# Antibody Fv variants against a bacterial S4 domain

A tryptophan at the very end of the target chain was the most distinctive residue of this site, its indole surrounded by loops from both antibody chains. The target was a bacterial RNA-binding S4 domain-containing protein. All structures and outcomes here were computed, not measured.

Target sequence: MIRLGQFLKFANLAETGGMARELIAEGAVSVNGEKETRRGRQLHPGDVVTVRSGDQQVTETVDLSGEIDVPW

Starting Fv: VH: EVQLVQSGAEVKKPGSSVKVSCKASGGFTSSIVISWVRQAPGQGLEWMGAIIPVRGRTNYAQKFQGRVTITADESTSTAYMELSSLRSEDTAVYYCARKLVFSLHLEYWGQGTLVTVSS VL: NFMLTQPHSVSESPGKTVTISCTRSSGSIGDNDVQWYQQRPGSAPTTVIYENDERPSGVPDRFSGSIDSSSNSASLTISGLKTEDEADYYCQSYDDSIKSLIFGGGTKLTVL

Computed backbone of the complex, before any changes:
Amino acid sequence: MIRLGQFLKFANLAETGGMARELIAEGAVSVNGEKETRRGRQLHPGDVVTVRSGDQQVTETVDLSGEIDVPW
Amino acid sequence: EVQLVQSGAEVKKPGSSVKVSCKASGGFTSSIVISWVRQAPGQGLEWMGAIIPVRGRTNYAQKFQGRVTITADESTSTAYMELSSLRSEDTAVYYCARKLVFSLHLEYWGQGTLVTVSS
Amino acid sequence: NFMLTQPHSVSESPGKTVTISCTRSSGSIGDNDVQWYQQRPGSAPTTVIYENDERPSGVPDRFSGSIDSSSNSASLTISGLKTEDEADYYCQSYDDSIKSLIFGGGTKLTVL
């Protein structure tokens, strides 16, 4: 299980924890197609996260397998 | 309820090694990291390193590289920290602590193990 | 590599408010979340704040955390001080460059 703010940073959708907080608070982040403003939203494998900036968006599926760079 | 139970206090001579155990009552998943943190008498907390038991990955603080070895046994849900070439300044309480892989939060702490290094 | 600097000690009377600072020496305090731990004498640390401002279950709401990017610091604020709050307090963050947890030097809180 991973929280939304952690996922944005860990999946490189945000460069810093502070950026992740800003994106979530601005309403730029959706989980499974619905806007999410809680950085503590718990995510499970298969959840779909979308980050929007202007006309651009990036979508990532939560995959907690072993190729992810792990903070210690 | 998660509990981390550590082995008992130890008295060691300079130049010897100590191995402290840490049993995690909830077991290990691939998302669990066991960290080791020490605290010399009257001093602050110092991170030593960590292991992801299920993934078999370790990471050591540079200060302890070459002297510390962190291992785990999944079948007994037990992590181990071994510190070699002990000196008097290694006298400290040694804690294990658990976090999730993607968290920075050491959520559960063991009770601590006092290691005294004296002649 | 960065350090987290805390005051060595703070003191205040029961019922009052204290703030304990945690200043990051290089890079941005906002790069990684800050945790706060309480350690009573003879005991292991326990979490009072995680992810800058979140309280674990069972931690009273008189404990709060914050980040200030202009001073490059985190703060733990304890209001309505009780004698049981007398303890050592540590901030902690993470250094991405060396992949290590970093603790502040600790602050002894005395409640007089």
């Amino acid at each position: 299980m991973i929280r939304l703010g952690q996922f944005l940073k860990f999946a490189n959708l945000a460069e810093t924890g502070g950026m992740a907080r800003e994106l979530i608070a601005e309403g730029a982040v959706s989980v499974n197609g619905e806007k999410e403003t809680r950085r503590g939203r718990q995510l499970h494998p298969g959840d779909v996260v979308t980050v929007r900036s202007g006309d651009q968006q990036v979508t990532e599926t939560v995959d907690l397998s072993g190729e992810i760079d792990v903070p210690w | 309820e998660v509990q981390l139970v550590q082995s008992g206090a130890e008295v060691k001579k300079p130049g010897s090694s100590v191995k402290v155990s840490c049993k995690a009552s909830g077991g290990f998943t691939s998302s669990i990291v066991i960290s080791w943190v020490r605290q010399a008498p009257g001093q602050g907390l110092e991170w030593m390193g960590a292991i992801i038991p299920v993934r078999g990955r370790t990471n050591y603080a540079q200060k302890f590289q070459g002297r510390v070895t962190i291992t785990a046994d999944e079948s007994t849900s037990t992590a181990y920290m071994e510190l070699s070439s002990l000196r008097s300044e290694d006298t400290a309480v040694y804690y294990c602590a658990r976090k999730l892989v993607f968290s920075l939060h050491l959520e559960y702490w063991g009770q601590g193990t006092l290691v005294t290094v004296s002649s | 590599n960065f350090m987290l600097t805390q005051p060595h000690s703070v003191s205040e009377s029961p019922g009052k408010t204290v703030t304990i600072s945690c200043t990051r020496s290089s890079g941005s305090i906002g790069d990684n979340d800050v945790q706060w731990y309480q350690q009573r004498p003879g005991s292991a640390p326990t979490t009072v704040i995680y992810e800058n401002d979140e309280r674990p279950s069972g931690v009273p709401d008189r404990f709060s955390g914050s980040i200030d990017s202009s001073s490059n610091s985190a703060s733990l604020t304890i209001s309505g001080l009780k004698t049981e709050d007398e303890a050592d307090y540590y901030c902690q963050s993470y250094d991405d460059s060396i992949k290590s947890l970093i603790f502040g030097g600790g602050t002894k809180l005395t409640v007089l």

HC and LC mark the antibody's heavy and light chains, each numbered sequentially; unprefixed residues are the target's. Initially, HC loops and LC CDR-L3 held the target's tail, V70 to W72, while acidic LC residues faced R3, K9, R21 and R39. Each variant was built from, and compared with, the best design so far.

## Variant 1

LC Y94->V + LC L101->R left the modelled interface essentially unchanged and was not retained. In CDR-L3, valine lost the tyrosine's packing against P71 and W72 and its hydrogen bond to the W72 backbone. Arginine supplied such a bond while still packing against W72, suggesting compensation.

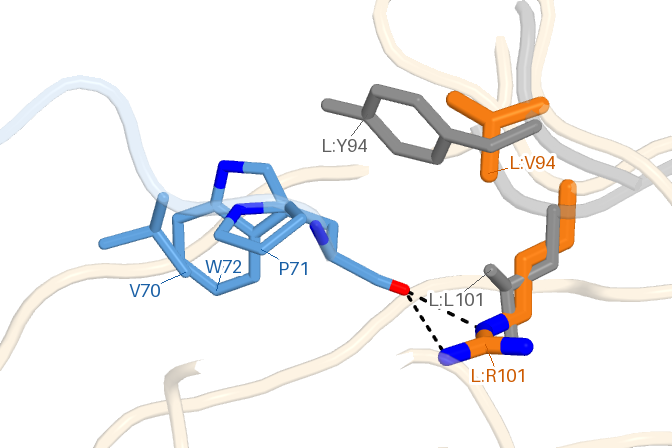
LC Y94->V + LC L101->R beside V70, P71 and W72, with old side chains gray, new ones orange and target residues blue. These views use one predicted model apiece and draw its polar contacts as dashes; the discussion ignores those that don't recur across predictions.

## Variant 2

LC Y94->W was computed to be unfavorable and was discarded. No reliable binding arrangement emerged, so crowding of P71 and W72 by the larger ring remained a conjecture.

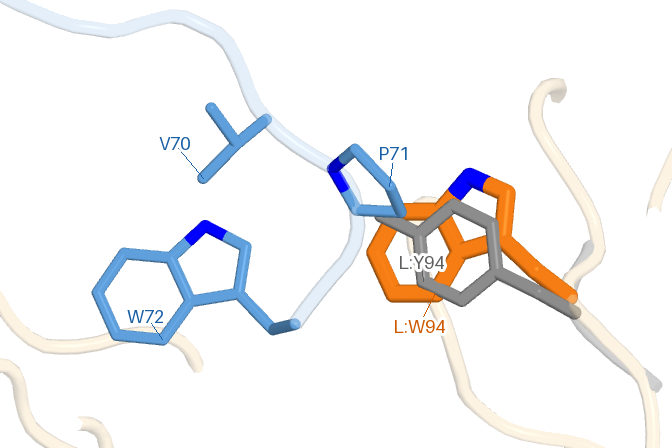
LC Y94->W with V70, P71 and W72.

## Variant 3

With HC V33->I, the modelled interface improved greatly, and the substitution was kept. Valine in CDR-H1 had only grazed W72, whereas isoleucine packed against it, its extra carbon probably filling space beside the indole. Elsewhere, Q6 switched its hydrogen bond from LC E51 to LC D33.

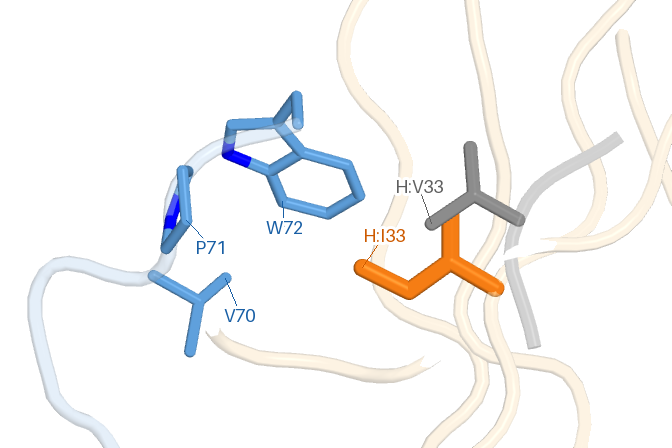
HC V33->I beside V70, P71 and W72.

## Variant 4

HC L104->P + LC N52->D made the modelled interface deteriorate and was dropped. Aspartate in CDR-L2 gained a salt bridge with R21, but proline in CDR-H3 gave up the leucine's packing against F10 and P71. That loss, or proline's backbone constraint, may have outweighed the new charge pair.

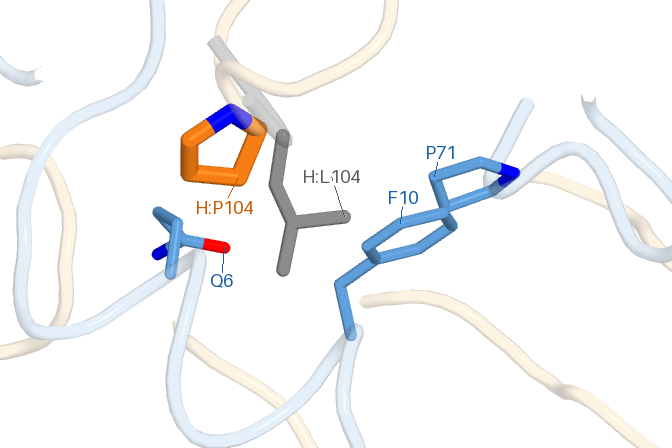
HC L104->P with Q6, F10 and P71.

## Variant 5

HC S31->D + HC I33->V was computed to be unfavorable, so isoleucine stayed. Aspartate hydrogen-bonded to the M1 backbone, but valine again fell short of W72. Given variant 3, the shorter side chain was the likelier cause.

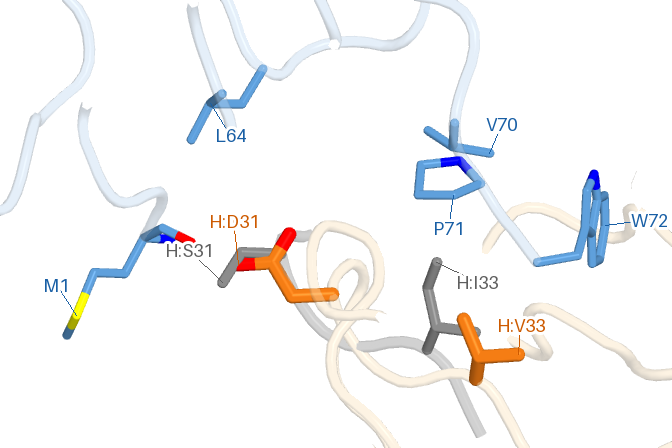
HC S31->D + HC I33->V with M1, L64 and W72.

## Variant 6

LC G30->D + LC Y50->I improved the modelled interface, and both were carried forward. The CDR-L1 aspartate kept a backbone hydrogen bond with G18 and added one with G17, perhaps because it restricted the loop more than glycine did. The framework isoleucine packed against R3, which tyrosine had only brushed. Their contributions were not separated.

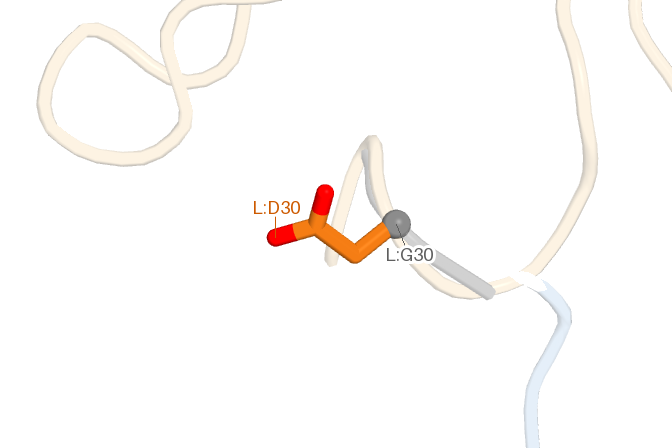
Close-up of LC G30->D.

## Variant 7

After LC D30->N + LC Y94->K, the modelled interface deteriorated sharply, and neither was kept. Asparagine lost the backbone bond with G17. Lysine hydrogen-bonded to the P71 backbone but lacked the tyrosine's bond to W72 and its packing against F10, P71 and W72. A flexible, charged chain plausibly suited this nonpolar cluster poorly.

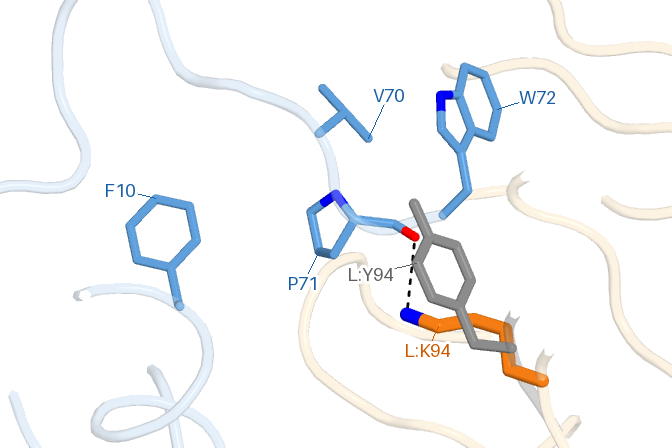
LC Y94->K with F10, P71 and W72.

## Variant 8

HC S31->V + HC I33->L was computed to be roughly neutral, leaving the best design so far in place. Valine packed against L64 and leucine against W72, where their predecessors had made only light contact in this background. The added packing brought no evident predicted benefit.

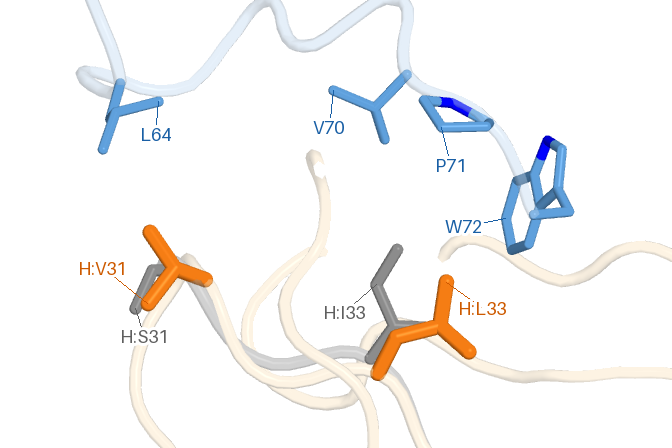
HC S31->V + HC I33->L with L64, V70, P71 and W72.

## Variant 9

The pair LC I50->E + LC E51->I was computed to be highly unfavorable and was rejected. The new glutamate formed a salt bridge with R3, but isoleucine could only pack against R3 and R39, whose charges LC E51 had paired with. The acid's exact placement between these arginines appeared to matter.

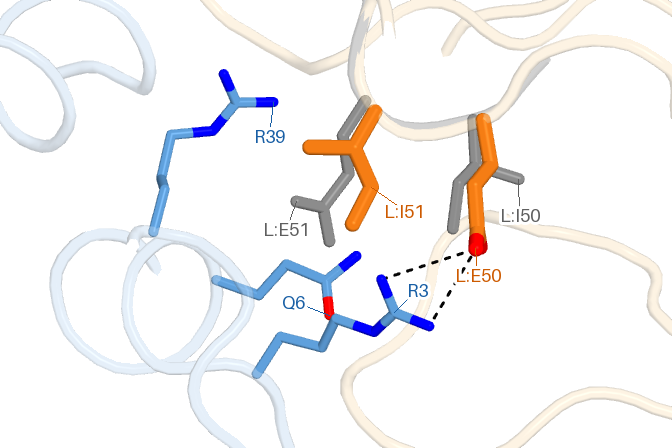
LC I50->E + LC E51->I with R3, Q6 and R39.

## Variant 10

HC S31->D + HC V101->L was computed to be favorable and became the best design so far. Aspartate only skimmed M1 and L64, while leucine in CDR-H3 packed against V70 as valine had. HC I33 also regained close contact with W72. Leucine may have fitted the tail better, but the contacts did not establish which substitution helped.

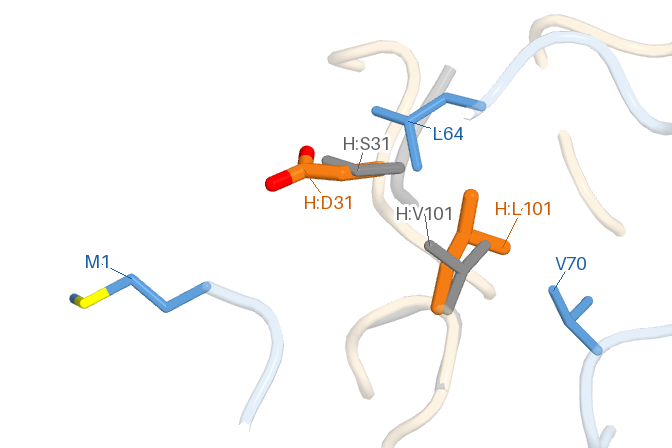
HC S31->D + HC V101->L with M1, L64 and V70.

## Variant 11

With HC L101->V + LC D30->G, the modelled interface deteriorated, so leucine and aspartate remained. Valine still reached V70, but glycine lost the backbone bond with G17, and neighboring LC D31 lost its backbone bond to K9. A looser CDR-L1 may have contributed.

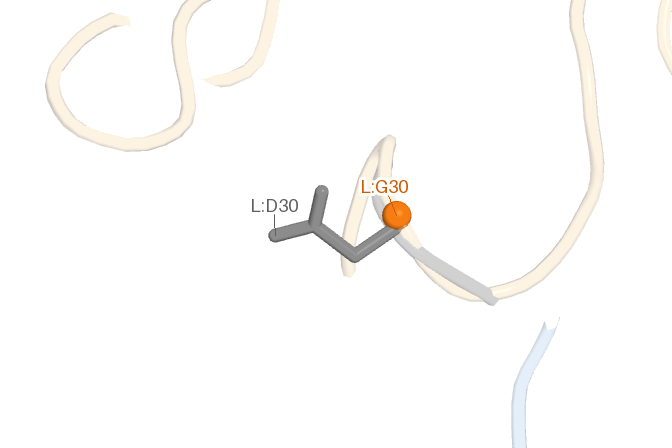
Close-up of LC D30->G.

## Variant 12

HC R55->F, in CDR-H2, was computed to be unfavorable and was set aside. Arginine had hydrogen-bonded to the L64 backbone. Phenylalanine, with no side-chain donor, made only glancing contact with L64 and S65.

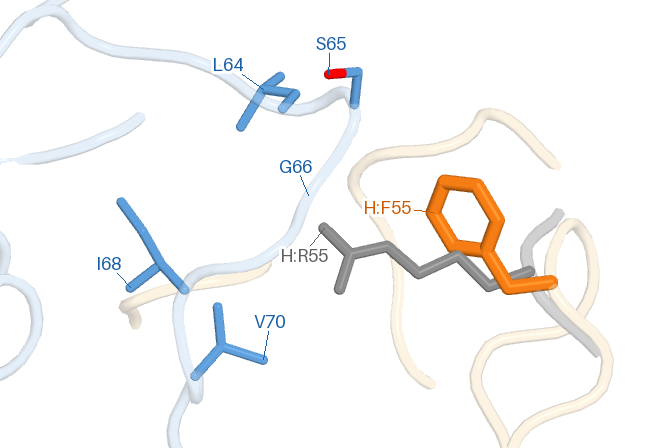
HC R55->F with L64, S65 and I68.

## Variant 13

HC S30->D + HC L104->V caused a large deterioration in the modelled interface and was not adopted. Serine had scarcely reached L64, and aspartate made no lasting contact. Valine still packed against Q6 but missed F10 and P71. As in variant 4, leucine's reach seemed important, although neither variant isolated it.

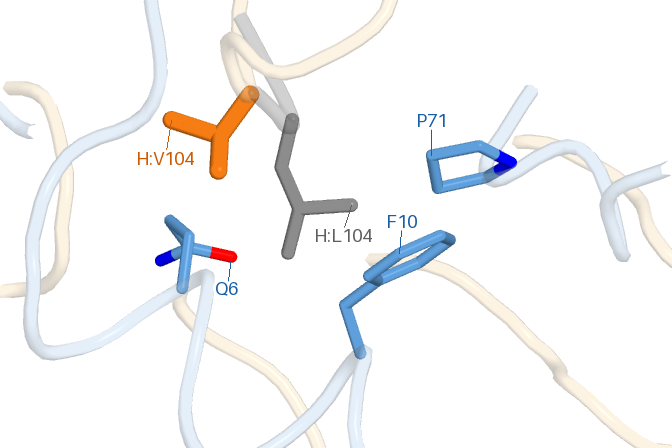
HC L104->V with Q6, F10 and P71.

## Variant 14

Under HC R55->Y, the modelled interface deteriorated, and arginine was retained. Tyrosine preserved the hydrogen bond to the L64 backbone, so that bond alone could not explain arginine's advantage over both aromatics. Its charge or flexibility may have mattered.

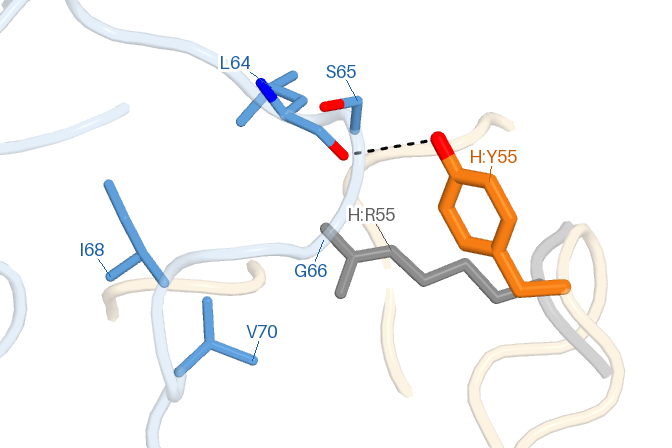
HC R55->Y with L64, S65 and I68.

## Variant 15

HC L100->G + LC L101->I was computed to be unfavorable and went no further. Isoleucine gained packing against W72, but glycine surrendered the CDR-H3 leucine's packing against M1. That loss, or added loop mobility, may have dominated.

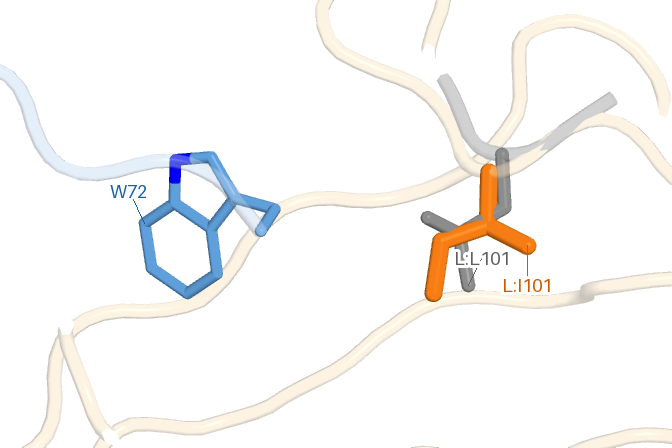
LC L101->I beside W72.

## Variant 16

With HC N59->P + LC D33->Y, the modelled interface deteriorated severely, and both were discarded. Asparagine had packed against W72, while aspartate had hydrogen-bonded to Q6 and paired with R21. The variant could not be placed reliably on the target, leaving lost charge pairing and a distorted CDR-H2 as possibilities only.

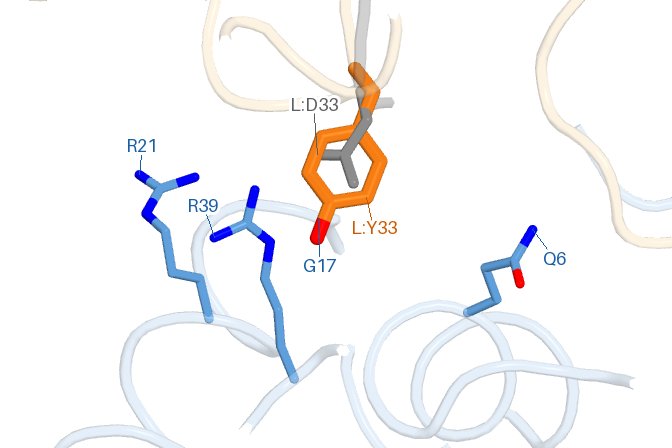
LC D33->Y with Q6, G17, R21 and R39.

## Variant 17

HC R57->I + LC D31->R was computed to be strongly unfavorable and was not kept. Isoleucine preserved packing against W72. The new arginine kept the backbone bond with G17 and reached the E15 backbone, but lost the bond to K9 and set a positive charge beside that lysine. Repulsion was a plausible cause.

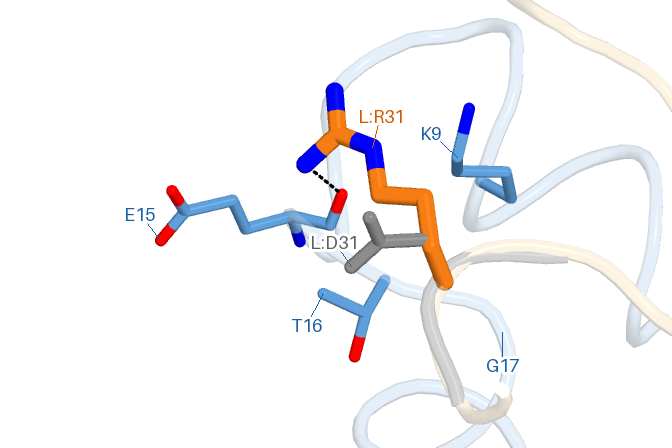
LC D31->R with K9, E15 and G17.

## The final design and the target's preferences

Variant 10 was the best overall, with a modelled interface greatly improved over the start. It carried HC S31->D + HC V33->I + HC V101->L + LC G30->D + LC Y50->I.

Final Fv: VH: EVQLVQSGAEVKKPGSSVKVSCKASGGFTSDIIISWVRQAPGQGLEWMGAIIPVRGRTNYAQKFQGRVTITADESTSTAYMELSSLRSEDTAVYYCARKLLFSLHLEYWGQGTLVTVSS VL: NFMLTQPHSVSESPGKTVTISCTRSSGSIDDNDVQWYQQRPGSAPTTVIIENDERPSGVPDRFSGSIDSSSNSASLTISGLKTEDEADYYCQSYDDSIKSLIFGGGTKLTVL

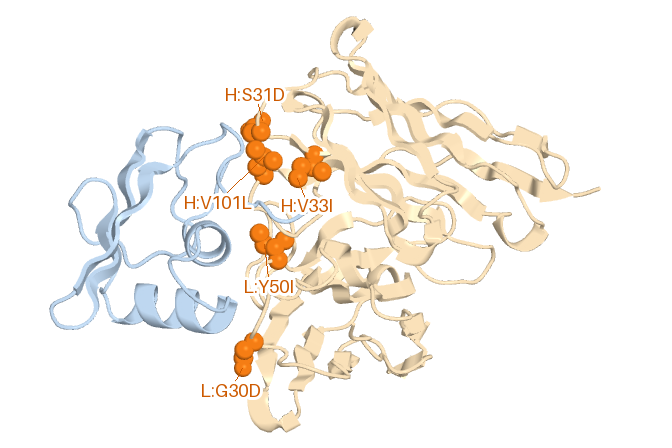
The final complex, with the target pale blue, the antibody pale orange and side chains that differ from the start as orange spheres.

The predictions favored a close enclosure of W72, most clearly through isoleucine rather than valine at HC position 33, with LC Y94 supplying packing and a hydrogen bond. They favored hydrophobic CDR-H3 side chains with sufficient reach: HC L100 at M1, HC L101 at V70, HC F102 among I2, F7 and F10, and HC L104 across F10 and P71. Beside L64, HC R55 fared better than either aromatic tried.

On the basic face, the predictions favored acidic partners, with LC E51 between R3 and R39 and LC D33 at R21, alongside backbone bonds from LC D30 to G17 and G18. They disfavored tryptophan at LC position 94 and, judging from paired substitutions, lysine there, shortened CDR-H3 leucines, removal of those acids and positive charge beside K9.